The target is YbeY, an endoribonuclease from bacteria that takes part in ribosomal RNA maturation. The binder is a 73-residue minibinder made of three helices and one short strand.

Target sequence: MDIQINYDYRKEDLEKLPLHELTQFVLAREDKPFNTEVSISFVTDEAIAELNERYRHKEGPTDVLSFECDGVDDDLSAMTLAEDPVYELGDVVIAPDVASRQTREFGTTFEEEISLLLVHGLLHLCGYDHIEDDEAEVMEKREAEILEAWSKR

Starting binder sequence: QSAEGSLLFPIIYRRFVRRLMRRARRRGGEIDDEQLRKMQEQAFERAQRLIGKVRLRAEDTERFRRRRRRRRR

Computed backbone of the complex, before any changes:
Amino acid sequence: MDIQINYDYRKEDLEKLPLHELTQFVLAREDKPFNTEVSISFVTDEAIAELNERYRHKEGPTDVLSFECDGVDDDLSAMTLAEDPVYELGDVVIAPDVASRQTREFGTTFEEEISLLLVHGLLHLCGYDHIEDDEAEVMEKREAEILEAWSKR
Amino acid sequence: QSAEGSLLFPIIYRRFVRRLMRRARRRGGEIDDEQLRKMQEQAFERAQRLIGKVRLRAEDTERFRRRRRRRRR
């Protein structure tokens, strides 16, 4: 698996967290193929607010957004010529300053909130959704299962 | 407005540069400045083609956070 983590913001706080290992743990538990590519980017509130406004049409920052890239179209075949195929999962964008504020609301640690946001964003890329309450319960249960298993590794 | 002005563009661009670099290293050759420039040019062009096809896949945790508040309160 190829996991790219872009520490564009708050690198010193985030790079000490086992985010690469956690991402690999999630993708393995969700049966993603070995040739999976994914990116995770940590950005400012202002940066994620621009994405939130552009793609969700909502004003202000949010905590995590996930974006799917079409990695299997004919447009991509020219770059994949004779090379091994890649399963493009997508891109997760996280606002660590939102996570910090959430620690105060829920009485949690920064690592706990970042881990939750990362798992949440990855599960969306894995096909989970929470539009309806039944779907939200399934996704929430899976998030909790993964985080519990992660804590016992 | 511009696809290239999206904050997602550098994220996508860097991902393609990384993929091209990885493939070049697997072939065993050293990457000189000319090859790097060509890879960056390819990654830029690919990012231009793909940025218009990016779709929001995930909603944030806001709905989960609201449910957490209601259950506790």
């Amino acid at each position: 698996m190829d996991i790219q983590i872009n520490y564009d913001y708050r690198k010193e706080d985030l790079e000490k967290l086992p985010l690469h290992e956690l991402t690999q743990f999630v993708l393995a538990r969700e049966d993603k193929p070995f040739n999976t590519e994914v990116s995770i980017s940590f950005v400012t509130d202002e940066a994620i607010a621009e994405l939130n406004e552009r793609y969700r049409h909502k004003e202000g920052p949010t905590d995590v957004l996930s974006f799917e890239c079409d990695g299997v179209d004919d447009d991509l075949s020219a770059m994949t010529l004779a090379e091994d195929p890649v399963y493009e999962l997508g891109d997760v964008v996280i606002a660590p300053d939102v996570a910090s504020r959430q620690t105060r609301e829920f009485g949690t640690t920064f690592e706990e909130e970042i881990s939750l946001l990362l798992v949440h964003g990855l599960l969306h890329l894995c096909g989970y959704d929470h539009i309806e309450d039944d779907e939200a319960e399934v996704m929430e249960k899976r998030e909790a299962e993964i985080l519990e298993a992660w804590s016992k590794r | 407005q511009s696809a290239e002005g999206s904050l997602l563009f550098p994220i996508i661009y860097r991902r393609f540069v990384r993929r091209l670099m990885r493939r070049a290293r697997r072939r065993g050759g050293e990457i000189d400045d000319e090859q790097l420039r060509k890879m960056q040019e390819q990654a830029f062009e690919r990012a231009q083609r793909l940025i218009g096809k990016v779709r929001l896949r995930a909603e944030d945790t806001e709905r989960f956070r609201r449910r957490r508040r209601r259950r506790r309160r």

The binder's first helix lay along the target with L7, L8 and I11 on its greasy side, touching target residues A47, L51, Y55, F67 and S41, among others. From the same helix, a row of arginines reached the target's acidic residues, including D2, D8, E37, E83, D84, E88 and D91. The binder's strand, V54 to L56, ran beside target residues F67 and E68, and the loop after it, R57 to D60, sat near S66, H120 and H124. The third helix placed F64 against H130, M139 and E140, with more arginines close to F106 and several acids. The second helix touched the target only lightly. Each effect described here was computed, by comparing how a structure prediction model scored the interfaces it had itself predicted; nothing was measured in a laboratory.

The first step combined two replacements in the binder, R19E and V54M. The modelled interface deteriorated greatly, and the starting design remained the incumbent. R19, on the first helix, had formed salt bridges with target residues E37 and E88 and packed against V86; V54 had packed on F67. With both changed, the model no longer placed the binder with any confidence, so there were no new contacts to read. Glutamate facing two glutamates should repel them, which may explain much of the loss, though the two replacements were not separated.

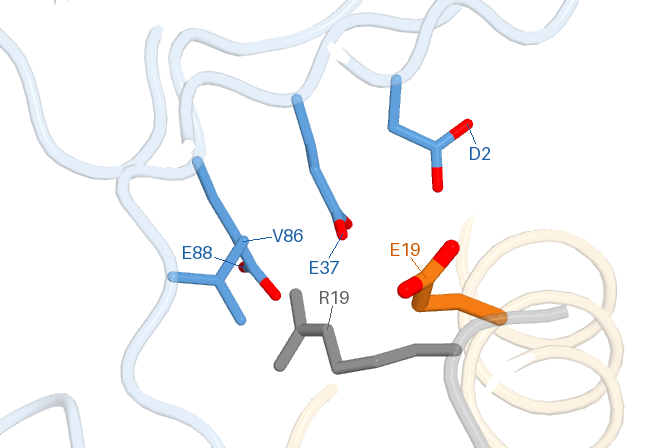
R19E with target residues D2, E37, V86 and E88, the old side chain in gray, the new one in orange and the target in blue. Throughout, dashed lines are the polar contacts of just the one model drawn; the description keeps to bonds found in a majority of the models.

The second step made one replacement, L56V, in the binder's strand. Predicted affinity increased, and the new design became the incumbent. L56 had packed on target residues Y55, R56, L65 and F67; V56 kept all of these except L65. Valine is smaller but still greasy, so it suited the same surface. The contacts at this position do not explain the gain, since they became fewer. Elsewhere, the binder's S2 and S6 picked up contacts with R54 and Y55.

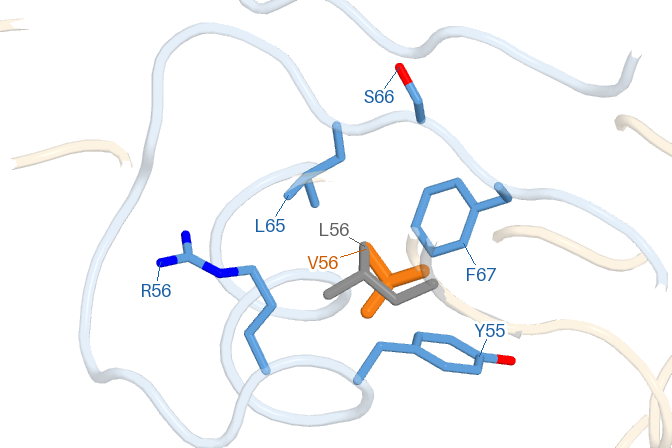
L56V beside target residues Y55, R56, L65, S66 and F67.

Next came R15H, on the first helix. The modelled interface deteriorated greatly, and the incumbent stayed. R15 had formed salt bridges with three target acids, E37, E88 and D91, and had packed on E37. With histidine there, the predicted pose lost its certainty. Histidine is shorter and mostly uncharged at neutral pH, so it probably could not replace arginine among three negative charges.

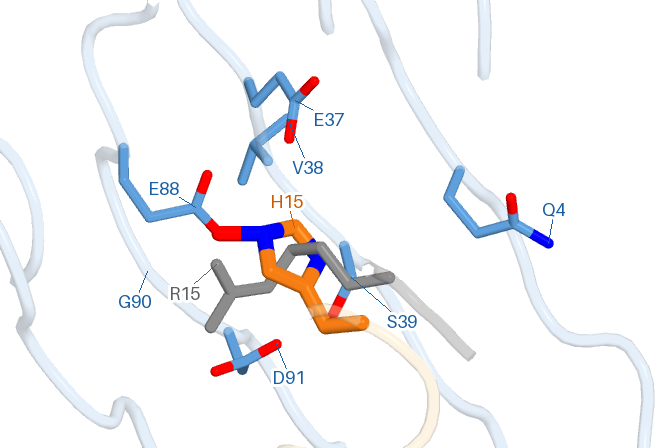
R15H among target residues Q4, E37, V38, S39, E88, G90 and D91.

The fourth step tested R15Y at the same position. Again predicted affinity decreased greatly, and the incumbent was unchanged. The same three salt bridges were at stake, and again no trustworthy pose emerged. Tyrosine is large and can form hydrogen bonds, but it carries no positive charge, which is the likeliest shortcoming it shares with histidine.

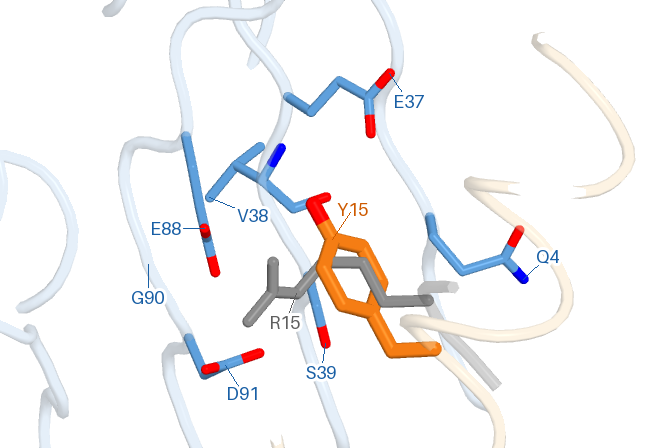
R15Y, with target residues Q4, E37, V38, S39, E88, G90 and D91 drawn.

The fifth step paired S2R, near the start of the binder, with R18L on the first helix. The modelled interface deteriorated, and the incumbent was kept. R18 had packed on target residues D2 and Q4 and formed a salt bridge with D2; L18 kept only the packing on Q4. S2 had made a hydrogen bond to R54 through its backbone, and R2 was left with only a loose contact there. Losing the charge partner of D2 probably hurt, but the share of each replacement is unknown.

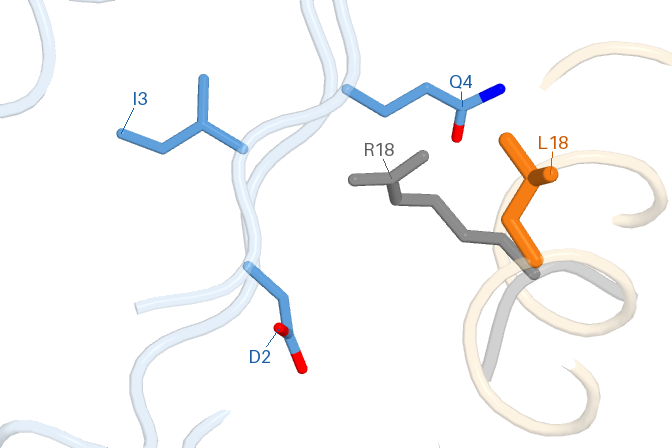
R18L near target residues D2, I3 and Q4.

I11V, on the greasy side of the first helix, was the sixth step. Predicted affinity decreased greatly, and the incumbent held. I11 had packed on target residues S41 and D91, whereas V11 made only marginal contact with them and with N6 and S39. The binder's R15 also lost its contacts with E37. Valine is one carbon smaller than isoleucine, so it probably filled this spot less well.

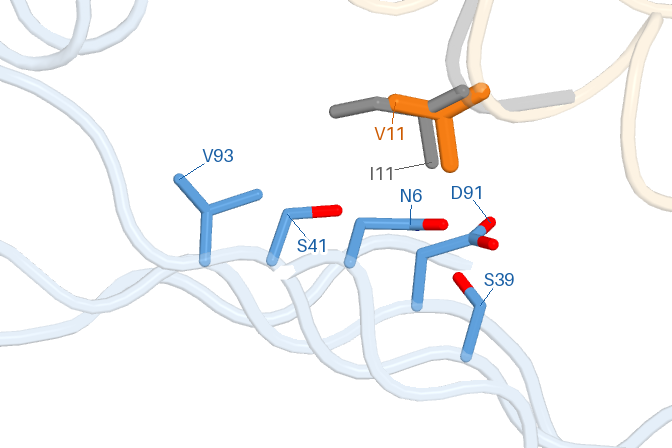
I11V facing target residues N6, S39, S41, D91 and V93.

The seventh step joined K53R, at the end of the second helix, to R57A in the loop after the strand. The modelled interface deteriorated, and the incumbent was retained. R57 had formed salt bridges with target residues E68 and D129, and its side chain had bonded to the backbone of H124, G127 and Y128. A57 kept the backbone pairing with S66 and some packing, but none of those side-chain bonds. K53 had paired with D70 through its backbone, and R53 lost that pairing. Alanine's lack of charge and reach is a plausible cause, though K53R may have contributed.

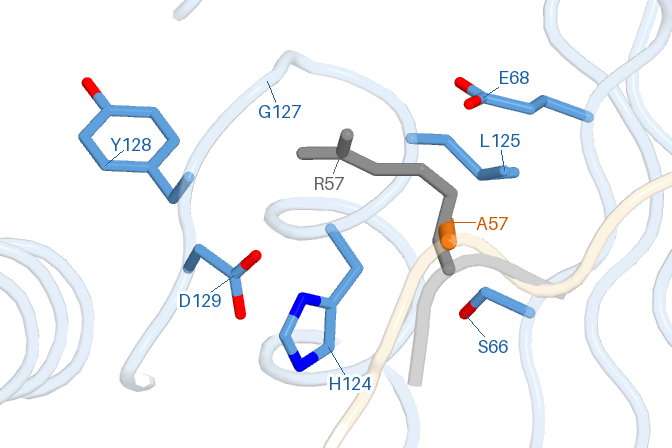
R57A with target residues S66, E68, H124, L125, G127, Y128 and D129.

R22Y followed, on the first helix. Predicted affinity decreased, and the incumbent stayed in place. R22 had packed on target residue D2 and formed a salt bridge with it, while Y22 made no lasting contact with the target. An uncharged side chain could not restore that charge pair, which probably accounts for the loss.

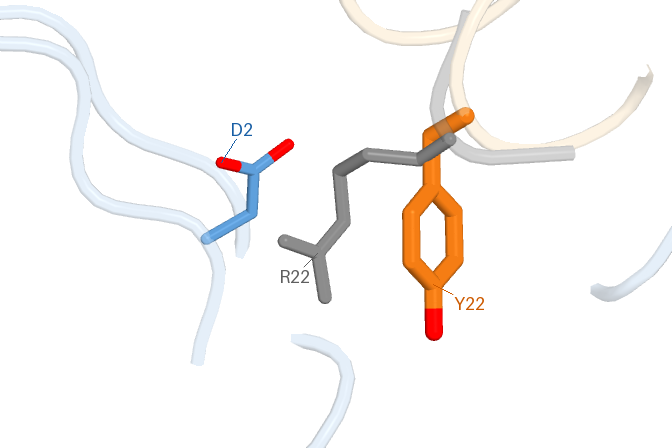
R22Y and target residue D2.

The ninth step returned to the loop with R57T alone. The modelled interface deteriorated, and the incumbent was not replaced. T57 still paired with S66 through its backbone and added a hydrogen bond to the backbone of S66, but the salt bridges with E68 and D129 were gone. Like alanine, threonine is short and uncharged, so the result suggests that arginine's length and charge mattered here.

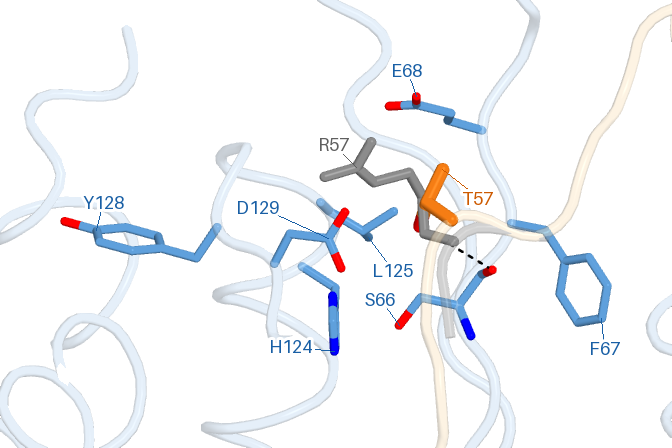
R57T beside target residues S66, F67, E68, H124, L125, Y128 and D129.

In the tenth step, R15M was combined with A58S in the loop. Predicted affinity decreased greatly, and the incumbent remained. R15 again stood to lose its salt bridges with E37, E88 and D91, while A58 had packed on target residue L65. The prediction gave no reliable pose. Methionine is long and flexible but uncharged, so length without charge was probably not enough at position 15, though A58S may have added to the damage.

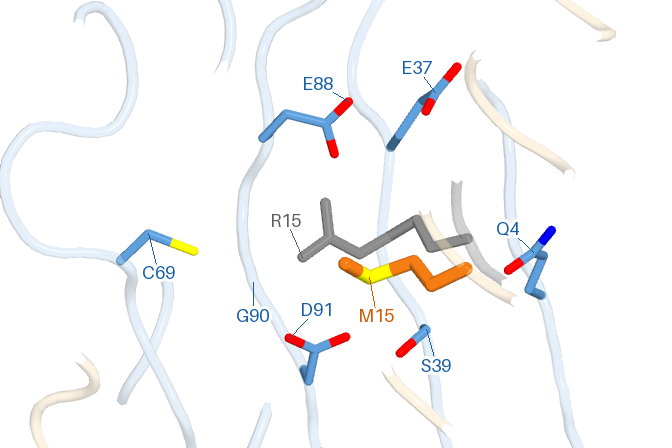
R15M with target residues Q4, E37, S39, C69, E88, G90 and D91.

The next step made three replacements: R23Q on the first helix, G52P near the end of the second, and T61V at the start of the third. The modelled interface improved, and this design became the incumbent. V61 packed on target residues D63 and H120, where T61 had made only slight contact, perhaps because valine is greasier. R23 had bonded with E83 and D84, and Q23 gave up most of that. Residue 52 touched nothing on the target before or after. The gain belongs to the trio; no single replacement can claim it.

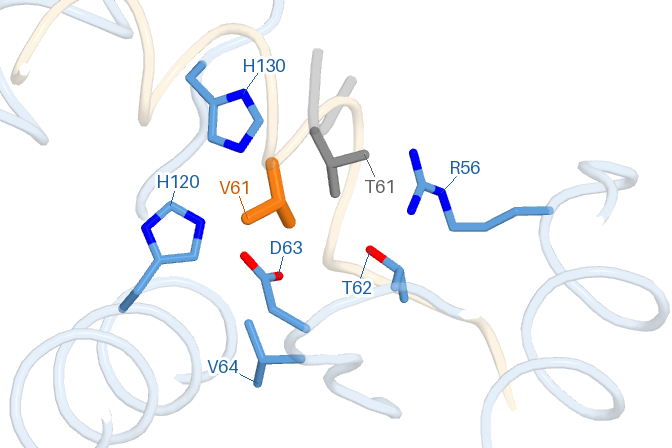
T61V near target residues R56, T62, D63, V64, H120 and H130.

The twelfth step changed two arginines, R14M on the first helix and R69S on the third. Predicted affinity was essentially unchanged, and the incumbent was kept. R14 had formed a salt bridge with target residue D8 and R69 one with E105; both were lost, M14 touching only Q4 and S69 nothing. New contacts from R15 and R18 to Q4 and N6 may have made up for part of this.

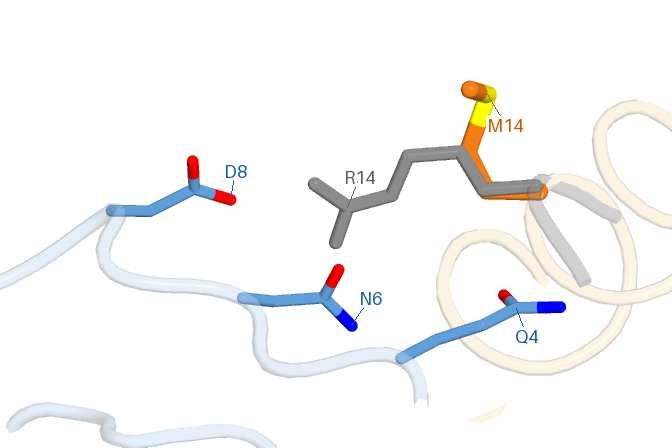
R14M with target residues Q4, N6 and D8.

L8H, V54K and R72K were then made together. The modelled interface deteriorated greatly, and the incumbent stood. L8 had packed on target residues Y55 and F67, V54 also on F67, and R72 had touched nothing. The binder's predicted placement became unreliable. Putting polar or charged side chains against aromatic F67 probably cost greasy packing, but the step cannot say which replacement mattered most.

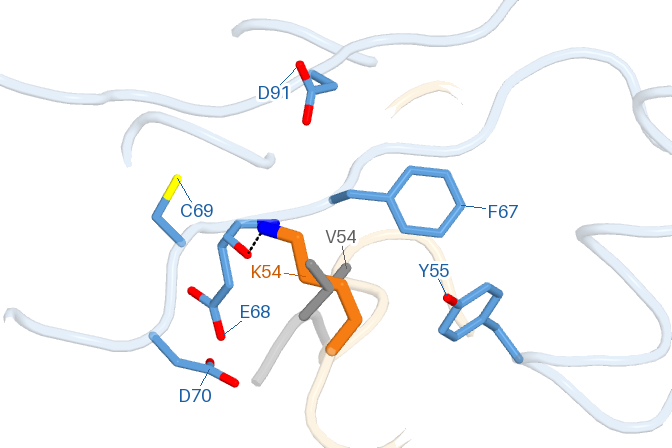
V54K beside target residues Y55, F67, E68, C69, D70 and D91.

R71P, late in the third helix, came next. Predicted affinity stayed about level, and the incumbent was carried on. R71 had formed a salt bridge with target residue E140, and P71 made no lasting contact. The loss of this one charge pair seems to have mattered little, perhaps because other arginines lie nearby.

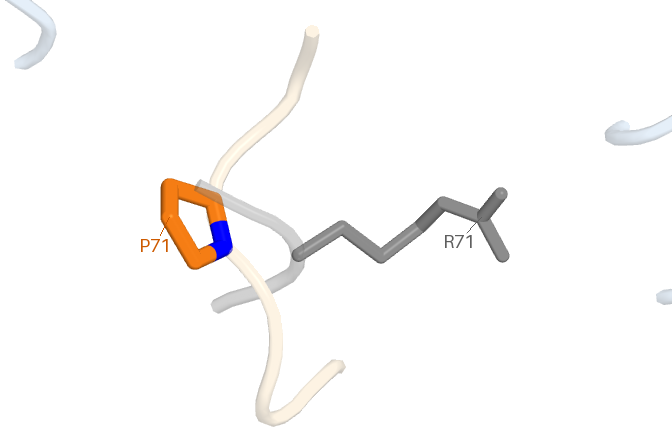
R71P, with the old binder laid onto the new pose and no target residue close enough to be drawn.

The fifteenth step introduced two tyrosines, L8Y on the first helix and R46Y on the second. The modelled interface was hardly altered, and the incumbent kept its place. Y8 still packed on target residues Y55 and F67 and added a hydrogen bond to D91; Y46 packed on L76 and M79 and bonded to E88. Against this, V54 lost its packing on F67, which may have offset the new contacts.

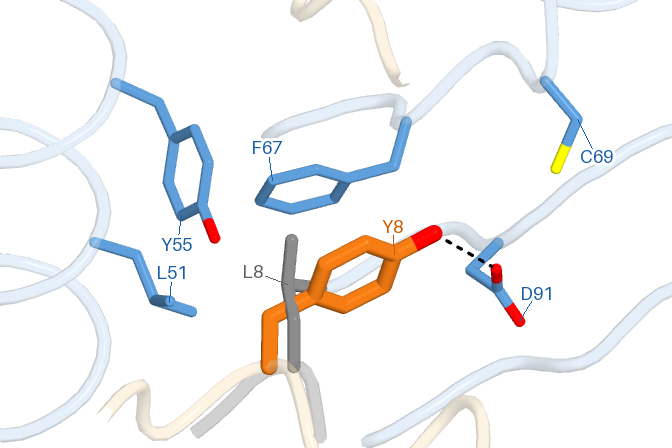
L8Y among target residues L51, Y55, F67, C69 and D91.

S6I, R15N and R19Y formed the following step. Predicted affinity decreased greatly, and the incumbent was left as it was. R15 and R19 had both formed salt bridges with target residues E37 and E88, and R15 also with D91; S6 had only brushed R54 and its neighbors. No dependable pose was predicted. Removing two positive charges from this acidic patch is the likeliest cause, although S6I was not tested separately.

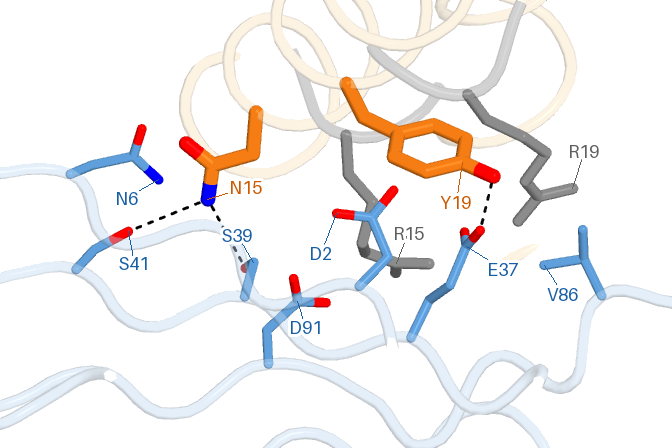
R15N and R19Y with target residues D2, N6, E37, S39, S41, V86 and D91.

Next, L50Q on the second helix was combined with E62A on the third. The modelled interface improved, and the new design became the incumbent. Q50 kept the packing on target residue C69 and added a hydrogen bond to E88. E62 had made no lasting contact, while A62 packed on Q102 and F106 and bonded to D63 through its backbone. Glutamine's polarity and alanine's small, uncharged side chain probably suited these places, but the two contributions were not separated.

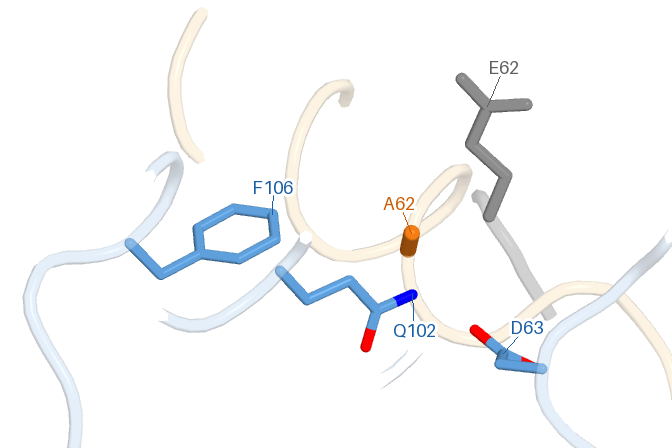
E62A near target residues D63, Q102 and F106.

The eighteenth step combined K53R, D60T and R63D. Predicted affinity barely moved, and the incumbent was unchanged. R53 still packed on target residue C69 but lost the backbone pairing with D70. T60 removed a negative charge that had sat close to D63, and residue 63 made no lasting contact in either form. These small losses and gains may have balanced.

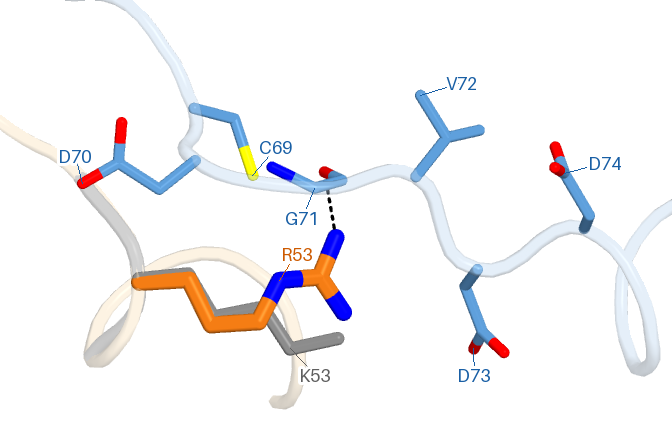
K53R with target residues C69, D70, G71, V72, D73 and D74.

That was the last step, so the best design overall was the one made by L50Q and E62A, which also carried L56V, R23Q, G52P and T61V. Its modelled interface was far better than that of the starting design.

Final binder sequence: QSAEGSLLFPIIYRRFVRRLMRQARRRGGEIDDEQLRKMQEQAFERAQRQIPKVRVRAEDVARFRRRRRRRRR

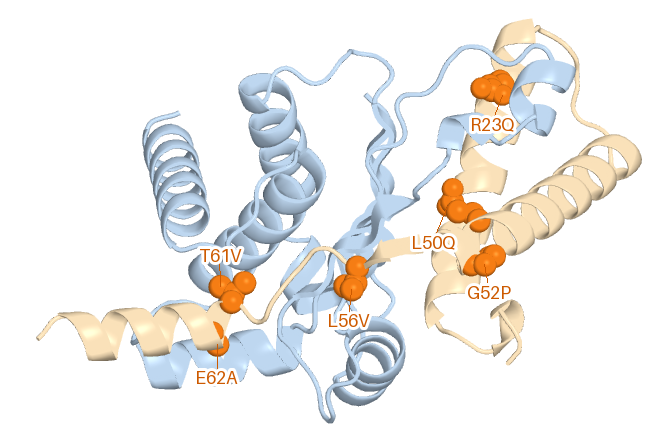
The whole final complex, with the target in pale blue, the binder in pale orange and the side chains that differ from the start as orange spheres.

What the predictions favor for this target is, first, a helix with positive charge facing its acids. Position 15 is the clearest case: arginine there met E37, E88 and D91, and all four uncharged or mostly uncharged substitutes went with large losses, two of them as single replacements. R22, opposite D2, also earned its place alone; R18 and R19 probably did, though they were changed only in company. Not every arginine mattered equally, since R71 could be lost at little predicted cost, as could R14 and R69 together.

Second, the predictions favor well-fitted greasy side chains in the middle. Position 11 wants isoleucine rather than valine, while position 56 did better with valine than leucine, so size must be judged place by place. Positions 8 and 54, near Y55 and F67, appear to want greasy or aromatic side chains, though the evidence comes from combined replacements. In the loop, position 57 wants a long, positively charged side chain that can reach E68 and D129.

Third, the edges leave room for improvement. V61 near D63 and H120, A62 near Q102 and F106, and Q50 near C69 and E88 all arrived in favorable combinations, so they are promising but not proven individually. The things to avoid are negative charge facing E37 and E88, loss of charge at position 15, and short side chains at position 57.